# Tracing mutations in a minibinder against a phage ABA sandwich domain

The starting design was a helical minibinder of 67 residues, modelled against a phage ABA sandwich domain-containing protein.

Target: MTDRELLELAAKAAGIEVWPGIGVQSHMLFTRSAKSGYDGRVTGVEWNPLTDDGDALRLAVALRMEIDHNHPSDETPWVSVRAHPMRMCAVEDFEDECQRTAATRHAIVRTAAAIGETMQ

Starting design: MAKEIVDLVVRLVEEGRKEEATEILRAAVEAGIINSPQHFGEIEDSSIRHHLGRVYEDTKKEIKEAQ

This is the structural model for those sequences.
């Protein structure tokens, strides 16, 4: 499954409206800016919880996710995410602590995408 | 049958029999009896949930690569 497919499914699960960019931005997803004006102009901002901490946190909050980390004595680092809806879950293993934040974003997105796959 | 298998493998992990739990879970995934990570969502111990979730993910990847 591509990152684009994951992101579309995750947005679906959380009820977040997204649309593709145009031209050179066609690989990106956009969502409504909080500053979209009353005058009917919609200002889009990129939405990507795989790369943006704020987008990931808001996604996790929207789906009431639990985030659990390995015990410090464990030989391999990991993160586990479980969403309140459906008790859907995902796990990520990684090699280096500098990867933990990205692994957590990925587990959040994969969990949300799995919920989105069950929706019609 | 999926819940009964999950309950069994959780008990095996709790008893320190991770390799037996792994073998049983892999077989259940290969047979299509367990086909979603949702089956592990009721497991409260996050270390056990991680272990079984990892076995599941690795098994699904291996099935895909063998096709």
């Amino acid at each position: 499954m591509t990152d684009r497919e994951l992101l579309e499914l995750a947005a679906k699960a959380a009820g977040i409206e997204v649309w593709p960019g145009i031209g050179v931005q066609s690989h990106m997803l956009f969502t409504r800016s909080a500053k979209s004006g009353y005058d009917g102009r919609v200002t889009g901002v990129e939405w990507n919880p795989l790369t943006d901490d704020g987008d990931a946190l808001r996604l996790a909050v929207a789906l009431r996710m639990e985030i659990d980390h390995n015990h410090p004595s464990d030989e391999t680092p990991w993160v586990s995410v479980r969403a309140h809806p459906m008790r859907m879950c995902a796990v990520e293993d990684f090699e280096d602590e500098c990867q933990r934040t990205a692994a957590t974003r990925h587990a959040i997105v994969r969990t949300a995408a799995a919920i989105g796959e069950t929706m019609q | 049958m999926a819940k009964e298998i999950v309950d069994l493998v959780v008990r095996l992990v709790e008893e320190g029999r991770k390799e037996e739990a792994t073998e049983i879970l892999r077989a259940a995934v290969e047979a299509g009896i367990i086909n979603s990570p949702q089956h592990f969502g009721e497991i409260e111990d996050s270390s056990i949930r991680h272990h079984l979730g990892r076995v599941y993910e690795d098994t699904k990847k291996e099935i895909k690569e063998a096709q």

Helix 3, helix 4 and the loop between them faced the target's strands and an adjoining loop. On helix 3, Gln38 lay against target Met86 and Met88, and the Gly41 backbone hydrogen-bonded to target Arg82 and Arg87. From the binder's loop, Glu42 formed a salt bridge with Arg87, and Glu44 with both arginines. Along helix 4, Arg49, Arg54 and Glu57 paired with target Asp68, Asp93 and Arg110 respectively, while His50 rested on target Trp78, Val91 and Asp93.

All structures and changes in binding described here were computed, not measured. Each step mutated the template, meaning the best design so far.

## Step 1: Gln38Phe and Ser46His

With Gln38Phe and Ser46His, predicted affinity fell sharply. Gln38 had touched target Met86 and Met88, and Ser46 target Asp68. Either new ring may have been too bulky, but the mutant could not be placed reliably.

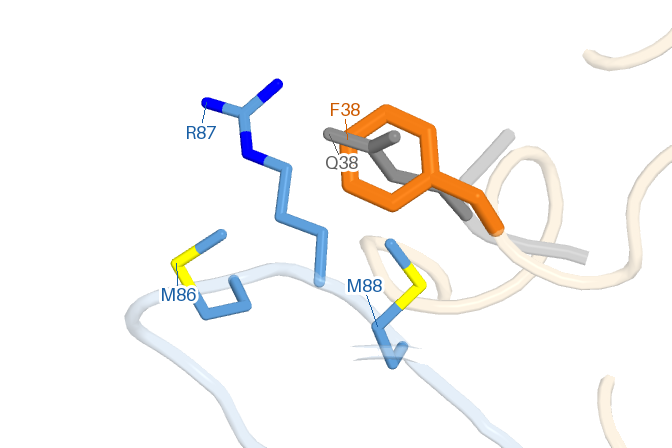
Gln38Phe beside target Met86, Arg87 and Met88, with the old side chain gray, the new one orange and target residues blue. In every panel, a dashed line is a polar contact in that particular model; the discussion ignores those that don't recur across predictions.

## Step 2: Arg49Asp

Arg49Asp was predicted to bind far more weakly. Its binding geometry was uncertain, but swapping the partner of target Asp68 for another acid plausibly turned attraction into repulsion.

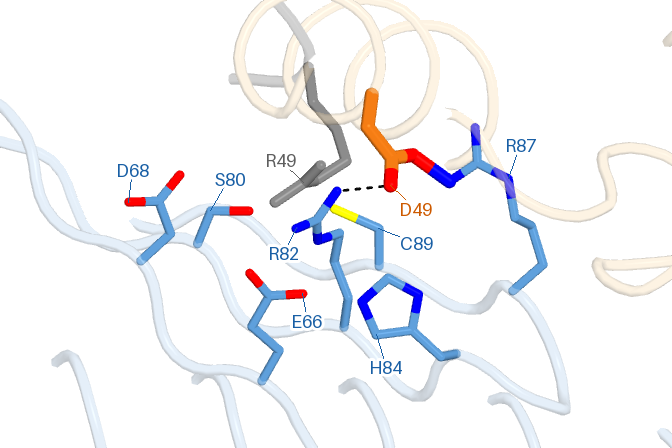
Arg49Asp with target Asp68, Ser80 and Arg82.

## Step 3: Ser47Leu and Arg49Met

Ser47Leu with Arg49Met underperformed in silico. Ser47 had only grazed target Trp78, whereas Arg49 had supplied a charge for Asp68 that methionine lacks. No dependable model emerged, and the two effects could not be separated.

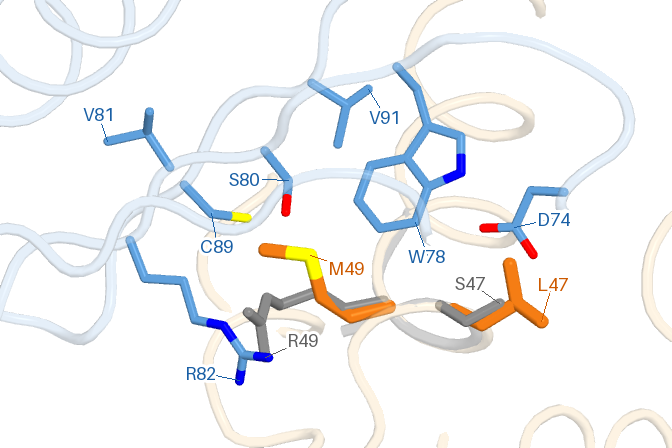
Arg49Met and Ser47Leu near target Trp78, Ser80 and Arg82.

## Step 4: Glu44Leu

Glu44Leu was expected to hurt binding badly. Leucine cannot replace the loop glutamate's salt bridges to target Arg82 and Arg87, a likely explanation, although the mutant's position was unresolved.

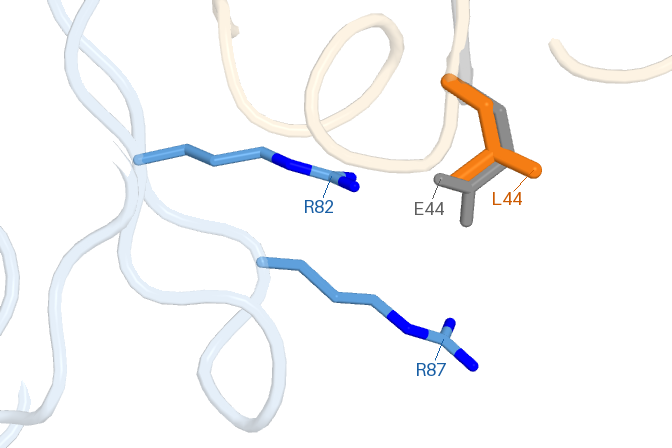
Glu44Leu beside target Arg82 and Arg87.

## Step 5: His50Asn

His50Asn lowered predicted affinity. Histidine had packed against target Trp78 and Val91 and hydrogen-bonded to Asp93. Asparagine can also donate a hydrogen bond but probably covered less of this patch; its contacts could not be established.

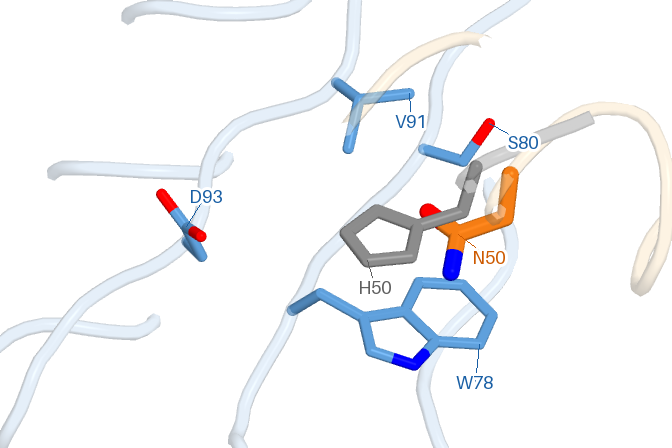
His50Asn among target Trp78, Val91 and Asp93.

## Step 6: Glu42Asp and Glu44Leu

Combining Glu42Asp with Glu44Leu gave a much weaker predicted binder, with no trustworthy placement. Position 42 remained acidic, and Glu44Leu had been very costly alone, so losing that partner for target Arg82 and Arg87 could account for the result.

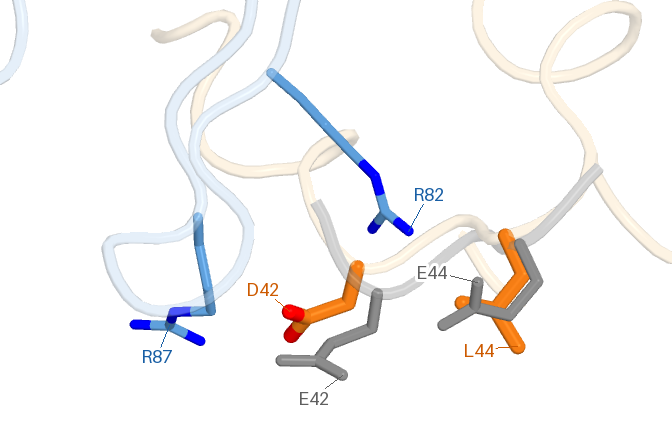
Glu42Asp and Glu44Leu with target Arg82 and Arg87.

## Step 7: Pro37Arg and Glu44Trp

Predicted affinity dropped steeply with Pro37Arg and Glu44Trp. Pro37 had brushed target Met88 and Cys89. The pair removed an acid and added a positive charge opposite an arginine-rich surface, a plausible mismatch, though the modelled complex was unreliable.

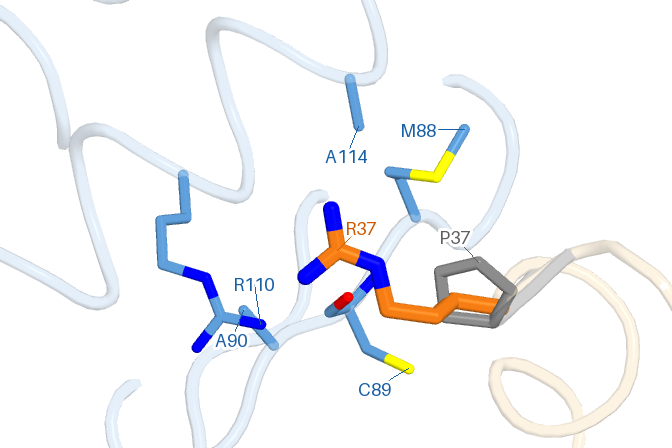
Pro37Arg near target Met88, Cys89 and Arg110.

## Step 8: Ser36Val

Ser36Val was expected to be a far weaker binder and found no convincing orientation. Ser36 had scarcely reached target Met88, so its contacts did not explain this. Serine just before a helix often caps it with a hydrogen bond, which valine's side chain cannot do.

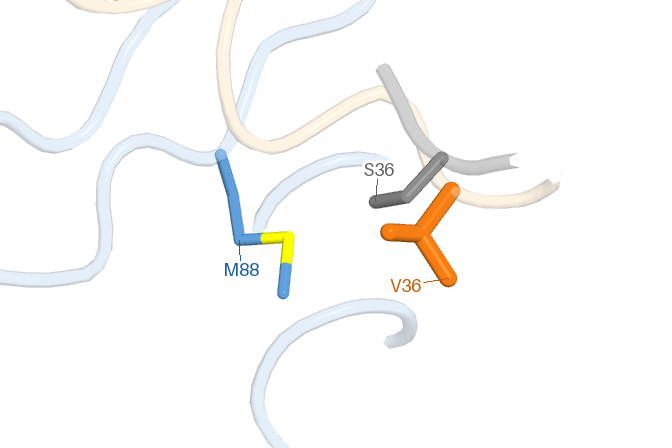
Ser36Val beside target Met88.

## Step 9: Glu42Asp and Ser46Val

The design with Glu42Asp and Ser46Val was predicted to bind more tightly and became the template. Asp42 kept the salt bridge to target Arg87, with less packing. Val46 touched target Asp68, as serine had, and also reached Trp78. That nonpolar contact may have helped, though neither mutation was tested alone. Binder Arg54 meanwhile lost its salt bridge to Asp93.

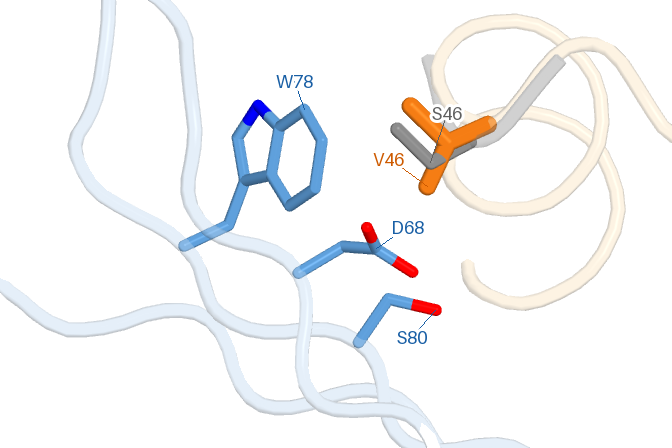
Ser46Val with target Asp68, Trp78 and Ser80.

## Step 10: Arg49Phe

Arg49Phe underperformed by a wide margin in silico. The ring packed against target Ser80, Arg82 and Cys89, but the salt bridge to Asp68 disappeared, as did those from binder Glu44 to Arg82 and Arg87. New contacts from binder Arg54 to Asp93 and Glu57 to Val91 apparently could not compensate.

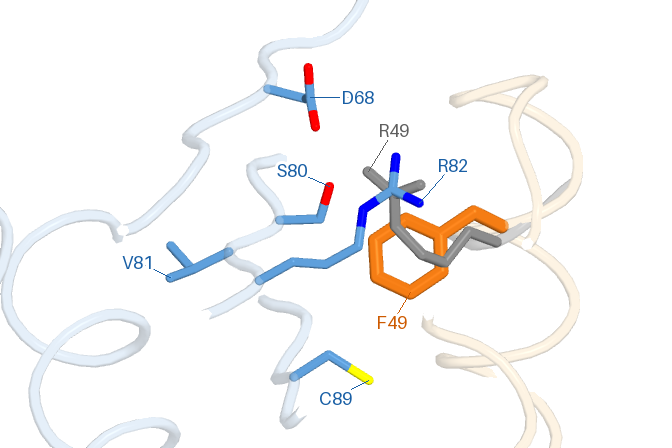
Arg49Phe among target Asp68, Ser80, Arg82 and Cys89.

## Step 11: Pro37Ile and Val46Thr

Pro37Ile and Val46Thr together were predicted to weaken binding greatly. In the template, Pro37 lay on target Met88 and Cys89, and Val46 on Asp68 and Trp78. Losing proline's rigidity or putting a hydroxyl beside tryptophan could have mattered, but the structure was too uncertain to tell.

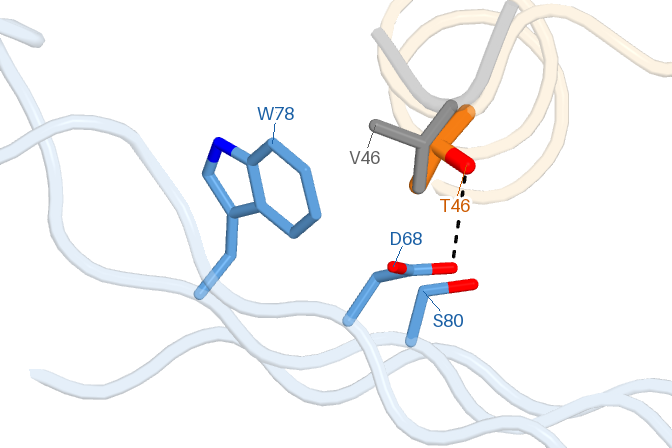
Val46Thr near target Asp68, Trp78 and Ser80.

## Step 12: Arg54Lys

Predicted affinity rose with Arg54Lys, which was carried forward. Both positively charged side chains packed against target Asp93 without a salt bridge, so the contacts offered no explanation for the gain.

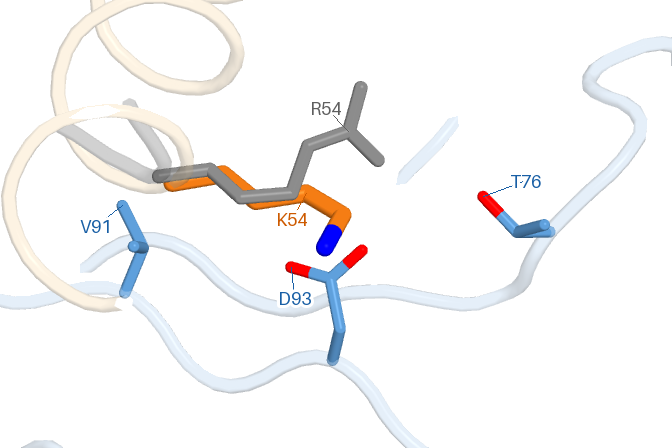
Arg54Lys with target Thr76, Val91 and Asp93.

## Step 13: Arg49Leu

Arg49Leu was predicted to bind more weakly. Leucine still touched target Arg82 and removed a like charge from beside it, but gave up the Asp68 salt bridge. As with phenylalanine, binder Glu44 lost its salt bridges while Glu57 reached the target's Val91 backbone. Arg49 therefore seemed to support the surrounding charge network.

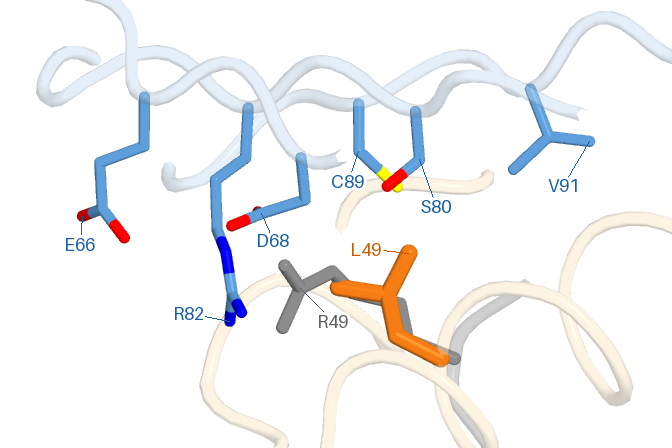
Arg49Leu beside target Asp68, Ser80 and Arg82.

## Step 14: Asp42Glu and Glu57Lys

Asp42Glu with Glu57Lys was expected to hurt considerably. Glu42 retained the salt bridge to target Arg87. Lys57 abandoned target Arg110 for Glu92 and the Val91 backbone, and binder Gly41 lost its hydrogen bond to Arg87. The charge reversal was the more drastic change, but it was not isolated.

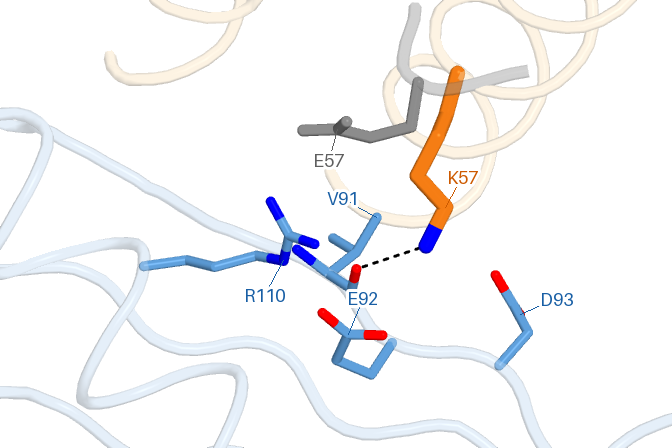
Glu57Lys near target Val91, Glu92 and Arg110.

## Step 15: Ser36Phe and Gly41Asn

Ser36Phe and Gly41Asn produced a large fall in predicted affinity and no credible complex. Phenylalanine removed the possible helix cap near target Met88, while asparagine added bulk where the binder's backbone met Arg82 and Arg87. Either could have been responsible.

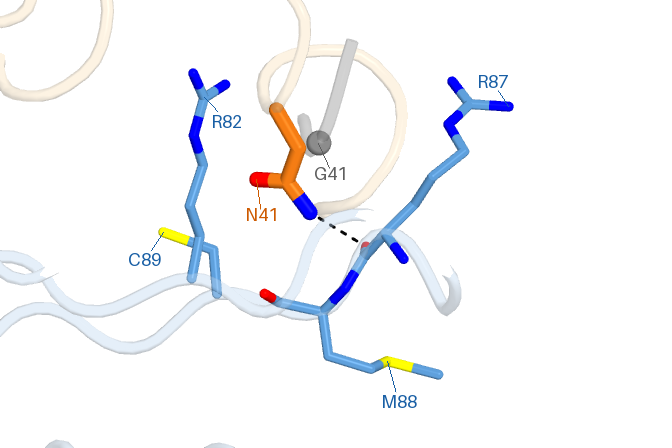
Gly41Asn with target Arg82, Arg87 and Met88.

## Step 16: Val46Leu and Gly53Leu

Val46Leu with Gly53Leu outperformed the template in silico and replaced it. Leu46 stayed on target Asp68 but left Trp78, and binder Ile43 lost a backbone hydrogen bond to Arg82. Whereas Gly53 had hardly met target Val91, Leu53 covered Cys89, Ala90 and Val91. Filling that nonpolar patch was a plausible benefit, and leucine suits helices better than either residue it replaced, but the credit belonged to the pair.

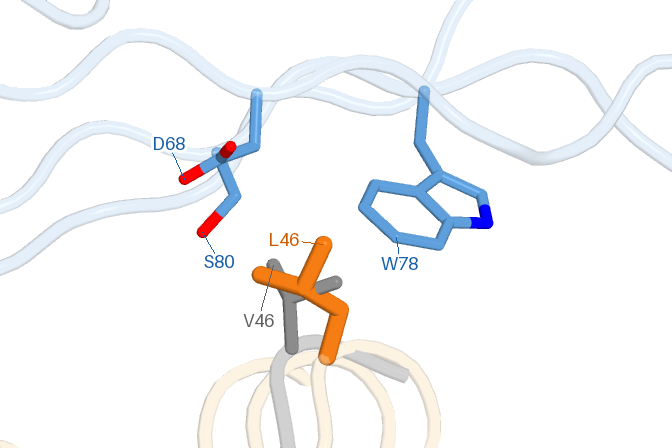
Val46Leu beside target Asp68, Trp78 and Ser80.

## Step 17: Gly41Gln and Glu57Tyr

The Gly41Gln and Glu57Tyr variant was predicted to bind much more weakly. Gln41 hydrogen-bonded to the target backbone at Ala83 and Met88, and Tyr57 to that of Cys89. However, position 41 lost its backbone bond to Arg87, Glu44 its salt bridge to Arg87, and position 57 its salt bridge to Arg110. The new contacts seemed a poor exchange for these charge pairs.

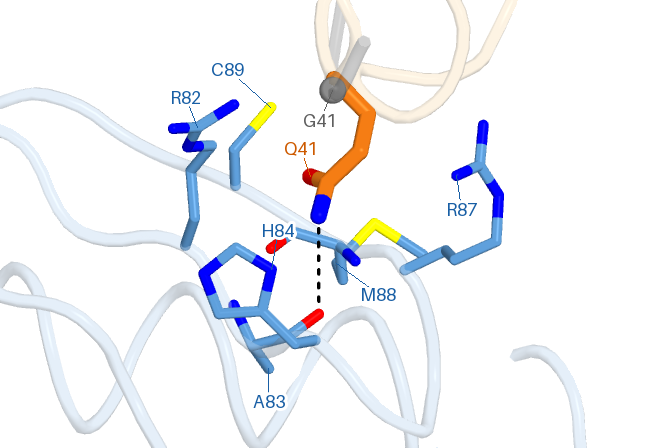
Gly41Gln among target Arg82, Ala83, Arg87 and Met88.

## Step 18: Gly41Trp and His50Trp

Gly41Trp with His50Trp fared far worse in silico. Trp41 packed against target Arg82, His84, Arg87 and Met88 but lost the backbone bond to Arg87. Trp50 added contact with target Thr76 yet dropped the hydrogen bond to Asp93. Binder Glu44 also lost its salt bridges, suggesting that the added bulk disturbed the polar fit.

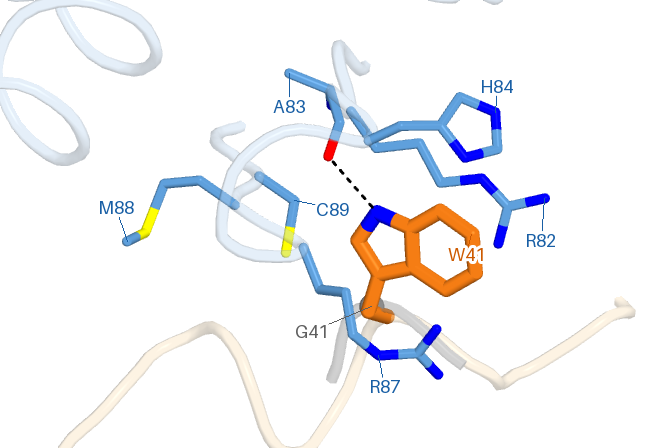
Gly41Trp with target Arg82, His84, Arg87 and Met88.

## The final design

The best design was the template from step 16, carrying Glu42Asp, Ser46Leu, Gly53Leu and Arg54Lys relative to the start. It was predicted to bind far more tightly than the starting design, with a confidently modelled interface.

Final design: MAKEIVDLVVRLVEEGRKEEATEILRAAVEAGIINSPQHFGDIEDLSIRHHLLKVYEDTKKEIKEAQ

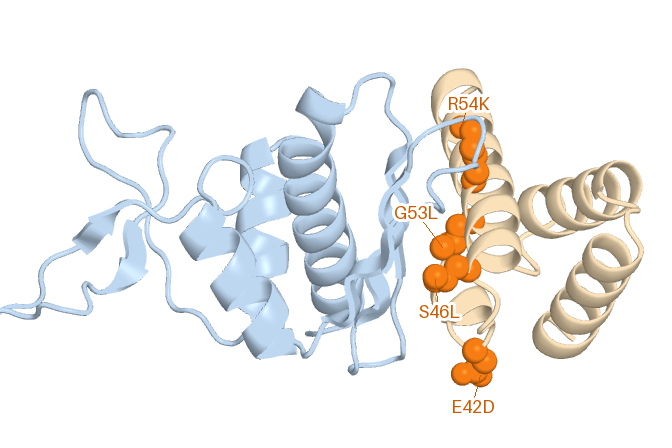
The final complex, with the target pale blue, the binder pale orange and side chains that differ from the start as orange spheres.

## What this target wants from a binder

The predictions favored acidic binder residues facing the target's arginines: Glu44 for Arg82 and Arg87, Asp42 for Arg87, and Glu57 for Arg110. On helix 4, they favored His50 between target Trp78, Val91 and Asp93, and Lys54 beside Asp93. Arginine was preferred at 49, although in the final model it hydrogen-bonded to target Ser80 instead of pairing with Asp68. Leucines at 46 and 53 were favored together, against target Asp68 and the Cys89 to Val91 stretch respectively.

The predictions argued against removing the acid at 44, placing acidic or nonpolar residues at 49, or replacing Ser36. Enlarging Gly41 or changing Pro37, Gln38 or Glu57 also looked unfavorable, though these were tested only in pairs. Extra packing was not expected to help where it cost the salt bridges of Glu44.